# Side-chain changes in a minibinder for a phage gp6-like connector protein

A surface made mostly of strands and loops poses an awkward chemical problem when its side chains are short. At this site on the phage gp6-like head-tail connector protein from Paracoccus, aliphatic residues and prolines are mixed with threonines and charged groups, most of them acidic. A binder has to cover the nonpolar parts without stranding the polar ones away from water.

The target sequence: MRFTRSPITAAPVAFDDAKAHCRVLHDDEDLIIQRYLMAAAREVEAHCEIALTRQTISLGLDADPGETISLPVGPLAADALVTADGIPVDPLDIEGGRYPRLTLSDHSGGWVQITYEAGFGDTSNNVPDDLQLAVMEQVAHAYDHRADPDAKPGLTPAAARICARHRRVAL

The starting design, an 84-residue minibinder: SVNEFKRRLADIFELIYERTGNRDALKELVKGWFIFKEMKKSGFSPEYKEELKEQLEKVMEYLDDEEILKKIEDLRQFVEERLN

Modelled complex:
């Protein structure tokens, strides 16, 4: 299912925590460590099909009248704004949690554009500790291999193990 | 009239979202949508019409964008004149 994510506006791990995980004691590389933090966050989010901090997810699909759609990114954010074709969705039609679902009670059929908010909360304090660790492991790996053009892409074994727990929690 | 209200509300929602990101304004606009749904169920009773106009005014209180404010005021006028 194709969708887009809004930009990350709140880092899912405090910068100082990510930097400490890299074992860097100076400030000379703060800009690139910040870039690694943003990239690591996106890698974890893509692998686990989650939003770490609150972000907007947008998707379009063809749907039948009254169809229930499994949304591609979870968890549903607290107080999430959810629209179908720009019209707010009735809260009774929204099943929240890690694997949110949306019932299109007012949809007459055909193409629909859905916009909703996902994430564990507004700041890193809301992000589960193990997912924060996964992000920090990714930052440290990127930092340690920053001069290596042949460095392997993807999650480290430690980060992947953490993400597997969050990807496989769905029933 | 019903479809026109929906179209104008969706336009306003998108503008508030894209230009301001003001979540309080968006939440108040969502309440306006649900008042409209209740008004429609009631056969457009005058009590809901007044409640809807008041709710749209509350949305305006969070905003300072002249184009968005004018669109909301136009929608308030539409509620008064065309939703019967």
């Amino acid at each position: 299912m194709r969708f887009t994510r809004s930009p990350i506006t709140a880092a899912p791990v405090a910068f100082d925590d990510a930097k400490a995980h890299c074992r860097v004691l100076h400030d000379d590389e703060d800009l690139i460590i910040q870039r690694y933090l943003m990239a690591a966050a996106r890698e974890v989010e893509a692998h686990c099909e989650i939003a770490l901090t609150r972000q907007t997810i947008s998707l379009g699909l063809d749907a039948d009248p009254g169809e229930t759609i499994s949304l591609p990114v979870g968890p549903l954010a607290a107080d999430a704004l959810v629209t179908a074709d720009g019209i707010p969705v009735d809260p009774l039609d929204i099943e929240g949690g890690r694997y949110p679902r949306l019932t299109l009670s007012d949809h007459s059929g055909g193409w629909v554009q859905i916009t909703y908010e996902a994430g564990f909360g507004d700041t890193s304090n809301n992000v589960p500790d193990d997912l924060q660790l996964a992000v920090m492991e990714q930052v440290a790996h990127a930092y340690d291999h920053r001069a290596d053009p042949d460095a392997k892409p993807g999650l480290t074994p430690a980060a992947a193990r953490i993400c597997a727990r969050h990807r496989r929690v769905a029933l | 009239s019903v479809n026109e209200f929906k179209r104008r509300l969706a336009d306003i929602f998108e503008l508030i979202y894209e230009r301001t990101g003001n979540r309080d304004a968006l939440k108040e606009l969502v309440k306006g949508w649900f008042i409209f749904k209740e008004m429609k169920k009631s056969g457009f009773s005058p009590e809901y019409k007044e409640e809807l106009k008041e709710q749209l005014e509350k949305v305006m209180e969070y905003l300072d964008d002249e184009e968005i404010l004018k669109k909301i005021e136009d929608l308030r006028q539409f509620v008064e004149e065309r939703l019967n």

All structures and binding outcomes here were computed from predicted interfaces, not measured. Each step made one change to the working design, meaning the best variant so far. The starting design itself could not be placed on the target with confidence.

## Step 1: Y17->F

After Y17->F, the binder was predicted to hold the target more loosely than the starting design did. The change removed a hydroxyl from the binder's first helix. Neither version had a reliable pose, so contacts could not explain the loss, and Y17 stayed.

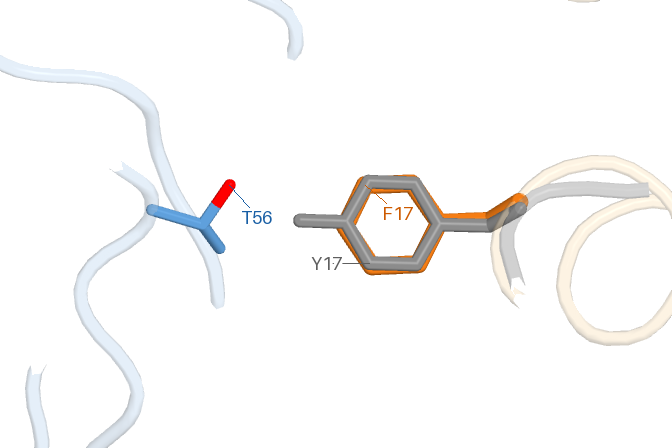
Y17->F near target T56, with the old side chain in gray, the new one in orange and the target in blue. Here and below, any dashes link polar atoms that lie close in one sampled model; the text follows the consensus of the predictions, so the two can differ.

## Step 2: F34->Y

Computed against the starting design, F34->Y came out negative for binding. This change added a hydroxyl to a ring on the second helix. The binder's placement remained too uncertain to show why that hurt, and F34 was retained.

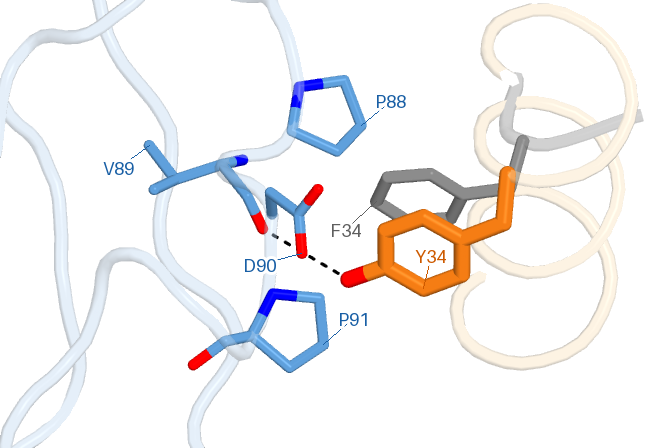
F34->Y with target P88, V89, D90 and P91.

## Step 3: L9->H

What L9->H did to predicted binding was improve it greatly. The binder now had a confident pose, with H9 on the first helix resting against target P88. A flat ring can sit well on proline, and histidine tolerates partial exposure to water better than leucine, so either property may have helped. This variant became the working design.

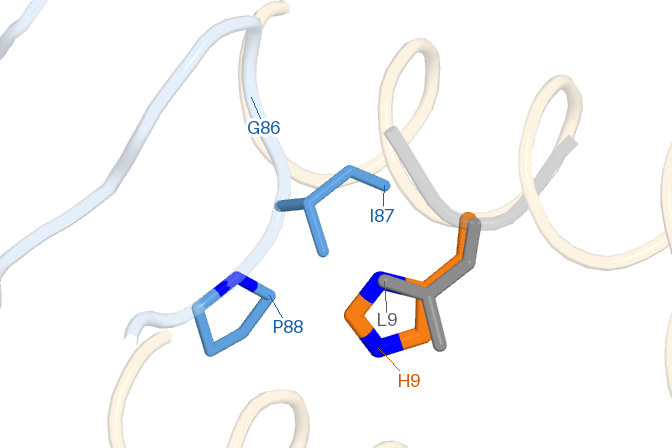
L9->H with target G86, I87 and P88.

## Step 4: A10->M

A10->M is worth a look because it severely impaired modelled binding. On the first helix, A10 had lain against target G86, while methionine reached D85 and I87 as well. Glycine has no side chain and lets a helix approach closely, so the extra contacts probably reflected crowding. A10 stayed.

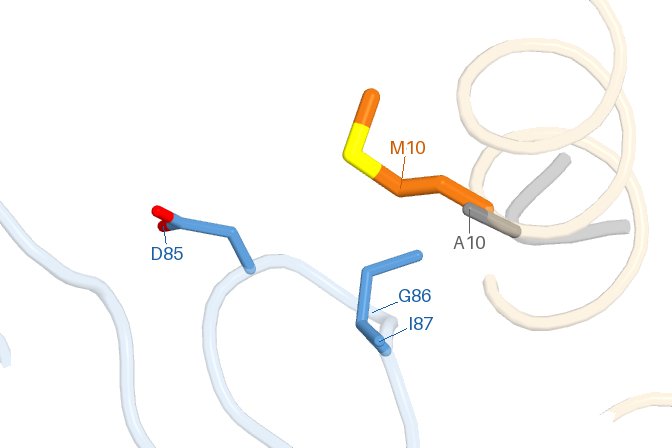
A10->M with target D85, G86 and I87.

## Step 5: F13->Y

Once F13->Y was introduced, the design became a tighter binder in the prediction. Both rings leaned from the first helix onto target T83, and elsewhere binder K6 picked up a contact with target I87. The hydroxyl may suit the partly polar surroundings of a threonine, although no new hydrogen bond was evident. Y13 joined H9 in the working design.

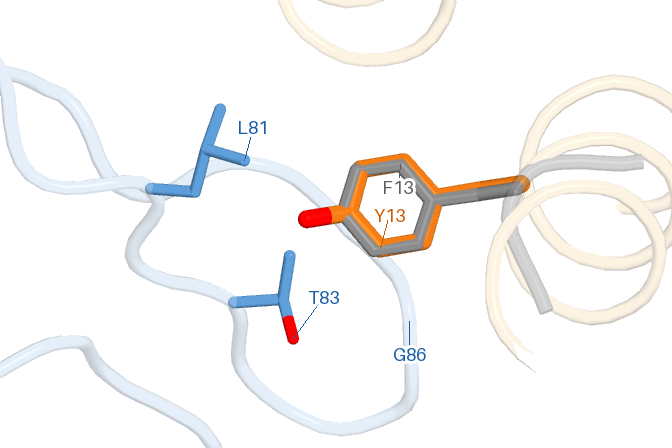
F13->Y with target L81, T83 and G86.

## Step 6: E14->I

Given E14->I, the variant was expected to fall far short of the working design in binding. E14, on the first helix, had no consistent target contact, yet the pose became uncertain without it. Contacts did not explain this, though a branched, nonpolar residue may be a poor fit for an exposed helical position. The change was dropped.

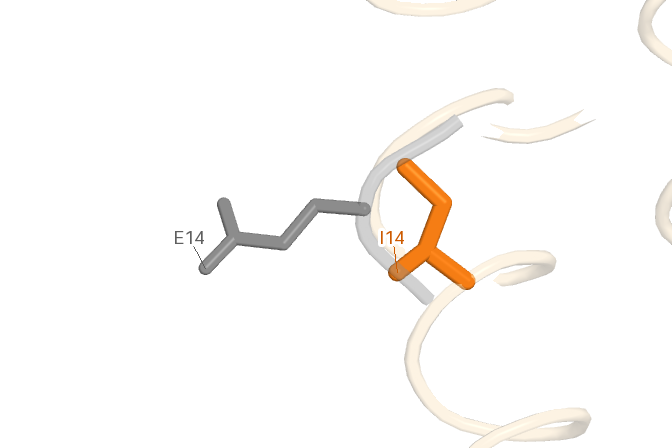
E14->I laid onto the earlier design's pose, with no target residue close enough to draw.

## Step 7: V30->F

After V30->F, the modelled binder held on more loosely than the working design. V30 on the second helix had touched target P88, and phenylalanine added L81, V82 and T83. Binder K27 also gained target L81, while binder K6 lost I87. The larger ring may have shifted the helices out of their better fit, and V30 was kept.

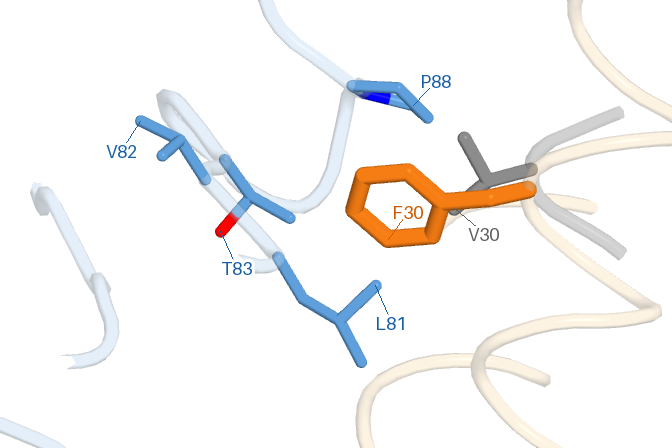
V30->F with target L81, V82, T83 and P88.

## Step 8: W33->L

The computed outcome of W33->L was strongly negative for binding. From the second helix, W33 had covered target I87 and P88, whereas the leucine variant had no dependable placement. Leucine is also hydrophobic, which suggests that the breadth and flatness of tryptophan mattered. W33 stayed.

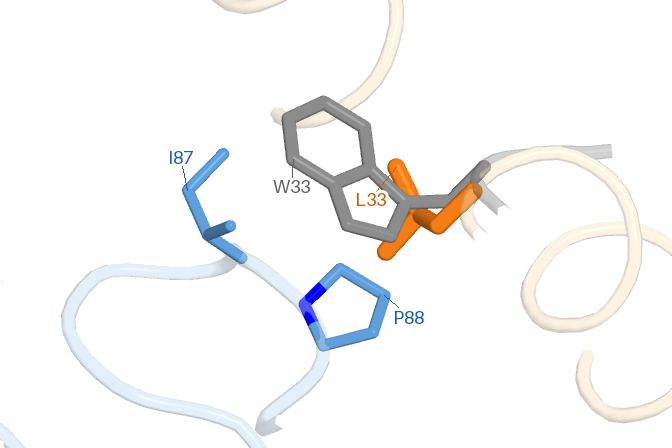
W33->L laid onto the earlier design's pose, with target I87 and P88.

## Step 9: A10->L

Relative to the working design, A10->L reduced predicted binding sharply. Binder A10 had fitted against target G86, and with leucine the pose was no longer well defined. As with methionine, the likely cause was too much bulk where the chains came close. Alanine was retained.

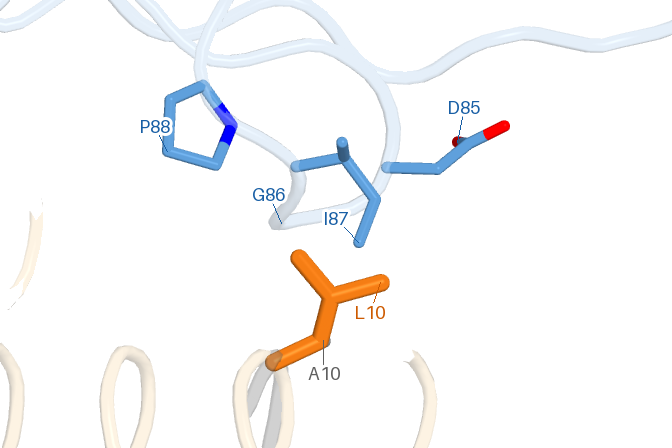
A10->L laid onto the earlier design's pose, with target D85, G86, I87 and P88.

## Step 10: K37->R

K37->R is worth a look because it left expected binding about where it was. Lysine and arginine each formed a salt bridge from the second helix to target D90. The positive charge apparently counted for more than the shape of the group carrying it. The working design kept K37.

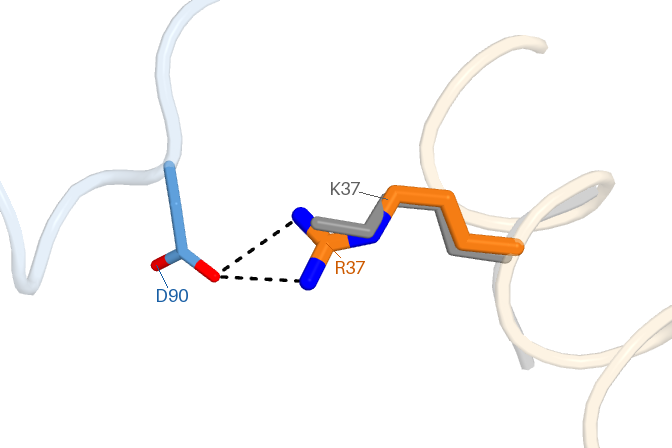
K37->R with target D90.

## Step 11: K6->L

With K6->L in place, the design was predicted to be a much weaker binder. K6 on the first helix had rested against target I87, but leucine found no lasting contact. Lysine's long chain may have reached the isoleucine while leaving its charge in water, and that charge may also have suited the acidic site. K6 stayed.

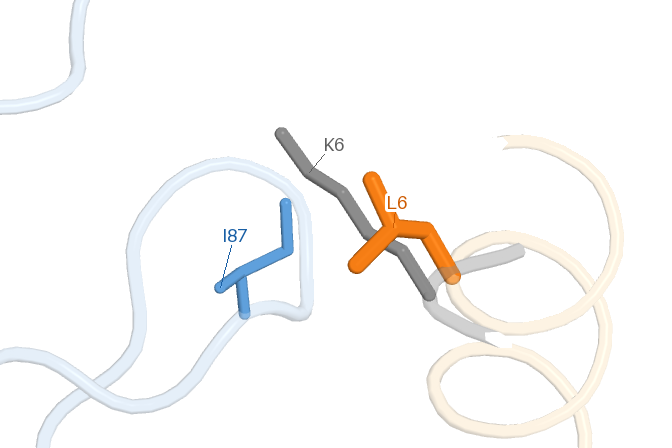
K6->L with target I87.

## Step 12: F34->R

Given F34->R, binding was expected to fall well below that of the working design. Binder F34 had lain across target P88, D90 and P91, and the arginine variant could not be positioned reliably. The nearby aspartate offered a possible partner, but a nonpolar ring against proline seems to have been worth more. The change was discarded.

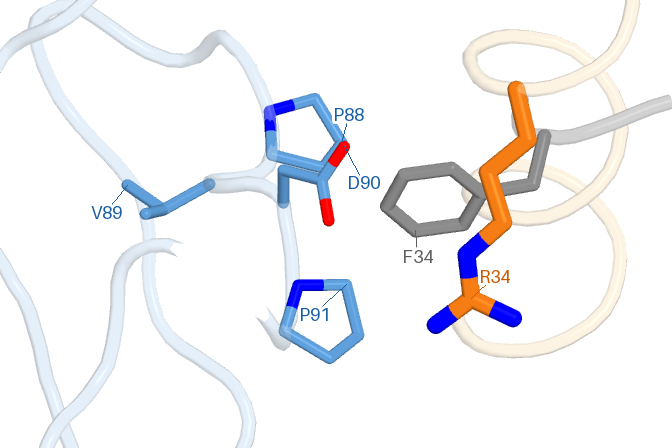
F34->R laid onto the earlier design's pose, with target P88, V89, D90 and P91.

## Step 13: Y17->S

After Y17->S, the binder was predicted to hold on about as tightly as the working design. Binder Y17 had contacted target T56, while serine made no regular contact, and binder K6 lost its touch on target I87. Neither contact therefore looked essential. With no clear gain, Y17 remained.

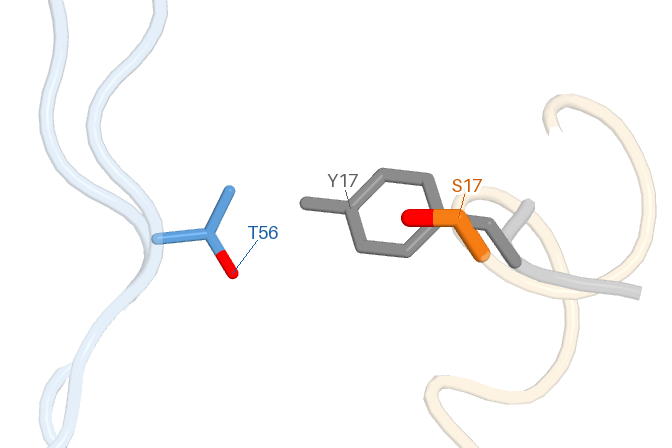
Y17->S with target T56.

## Step 14: Y17->Q

Computed against the working design, Y17->Q was positive for binding. Where tyrosine had pressed on target T56, glutamine only grazed T56 and T115. Binder E14 gained a contact with target G86, and binder K6 lost I87. The benefit may have come from a small resettling of the first helix, since glutamine itself touched so little. Q17 was carried forward.

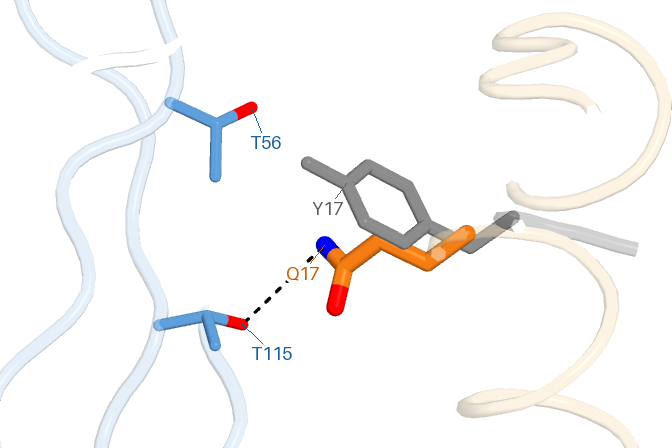
Y17->Q with target T56 and T115.

## Step 15: Q17->K

What Q17->K did to modelled binding was reduce it. Lysine replaced glutamine's glancing contacts with a hydrogen bond to target T115, but binder E14 lost its contact with target G86. A surface hydrogen bond competes with water and may have been too little compensation. Q17 stayed.

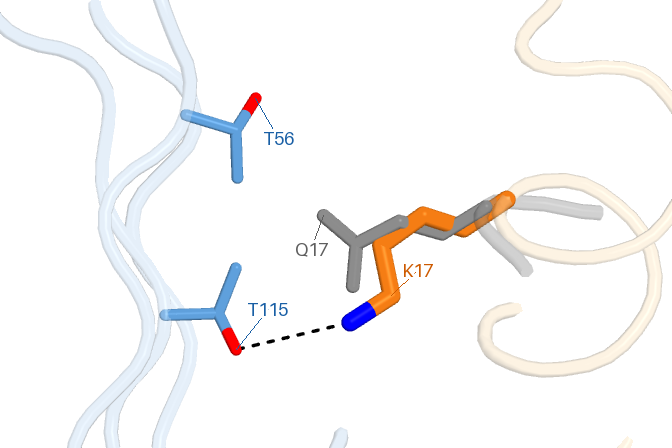
Q17->K with target T56 and T115.

## Step 16: R23->E

R23->E is worth a look because it badly impaired predicted binding. R23 on the second helix had lain against target R54 and E117, forming a salt bridge with E117 and a hydrogen bond to the backbone of D79. With glutamate, confidence in the pose was lost. Reversing the charge removed a like-charge pairing with R54, but presumably sacrificed both polar bonds and repelled E117. R23 was kept.

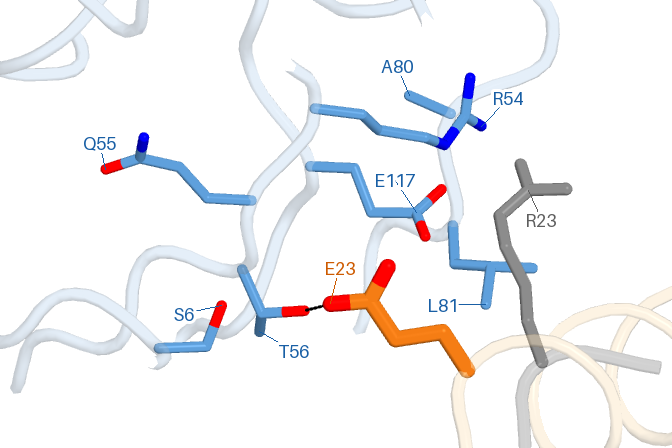
R23->E laid onto the earlier design's pose, with target residues including R54, A80, L81 and E117.

## The final design

The best design overall carried L9->H, F13->Y and Y17->Q. It had a confident modelled interface and was predicted to bind far better than the start.

Its sequence: SVNEFKRRHADIYELIQERTGNRDALKELVKGWFIFKEMKKSGFSPEYKEELKEQLEKVMEYLDDEEILKKIEDLRQFVEERLN

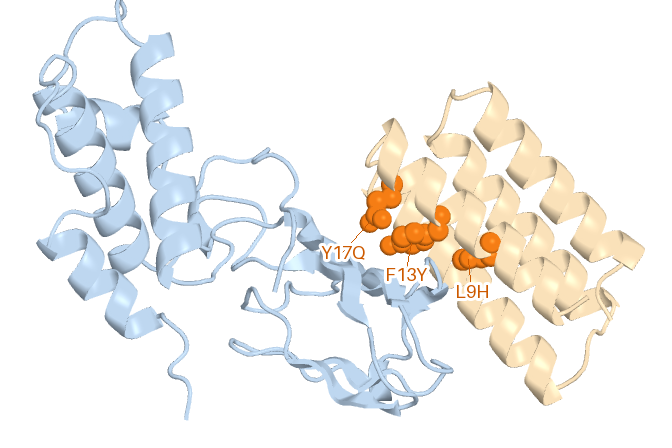
The final complex, with the target in pale blue, the binder in pale orange and the side chains changed by L9->H, F13->Y and Y17->Q as orange spheres.

## What this target wants from a binder

The predictions favored a close fit around target G86, I87 and P88. That meant histidine at binder position 9, a compact valine at 30 and a broad tryptophan at 33, all against P88, with a small alanine at 10 facing G86 and I87. Around this center, binder Y13 met target T83, binder L26 met L81, and binder F34 met P91.

Positive side chains suited the flanks, with binder R23 paired to target E117 and either lysine or arginine at 37 paired to target D90. Glutamine did best at binder position 17 despite its light contact. The predictions also favored keeping binder K6 and E14 over the nonpolar replacements tried, for reasons the contacts did not fully explain.

They disfavored extra bulk at binder positions 10 and 30, leucine at 33, a hydroxyl or positive charge at 34, and a negative charge at 23. At this site, a side chain that touched more of the target often gave weaker predicted binding, so fit was a better guide than coverage.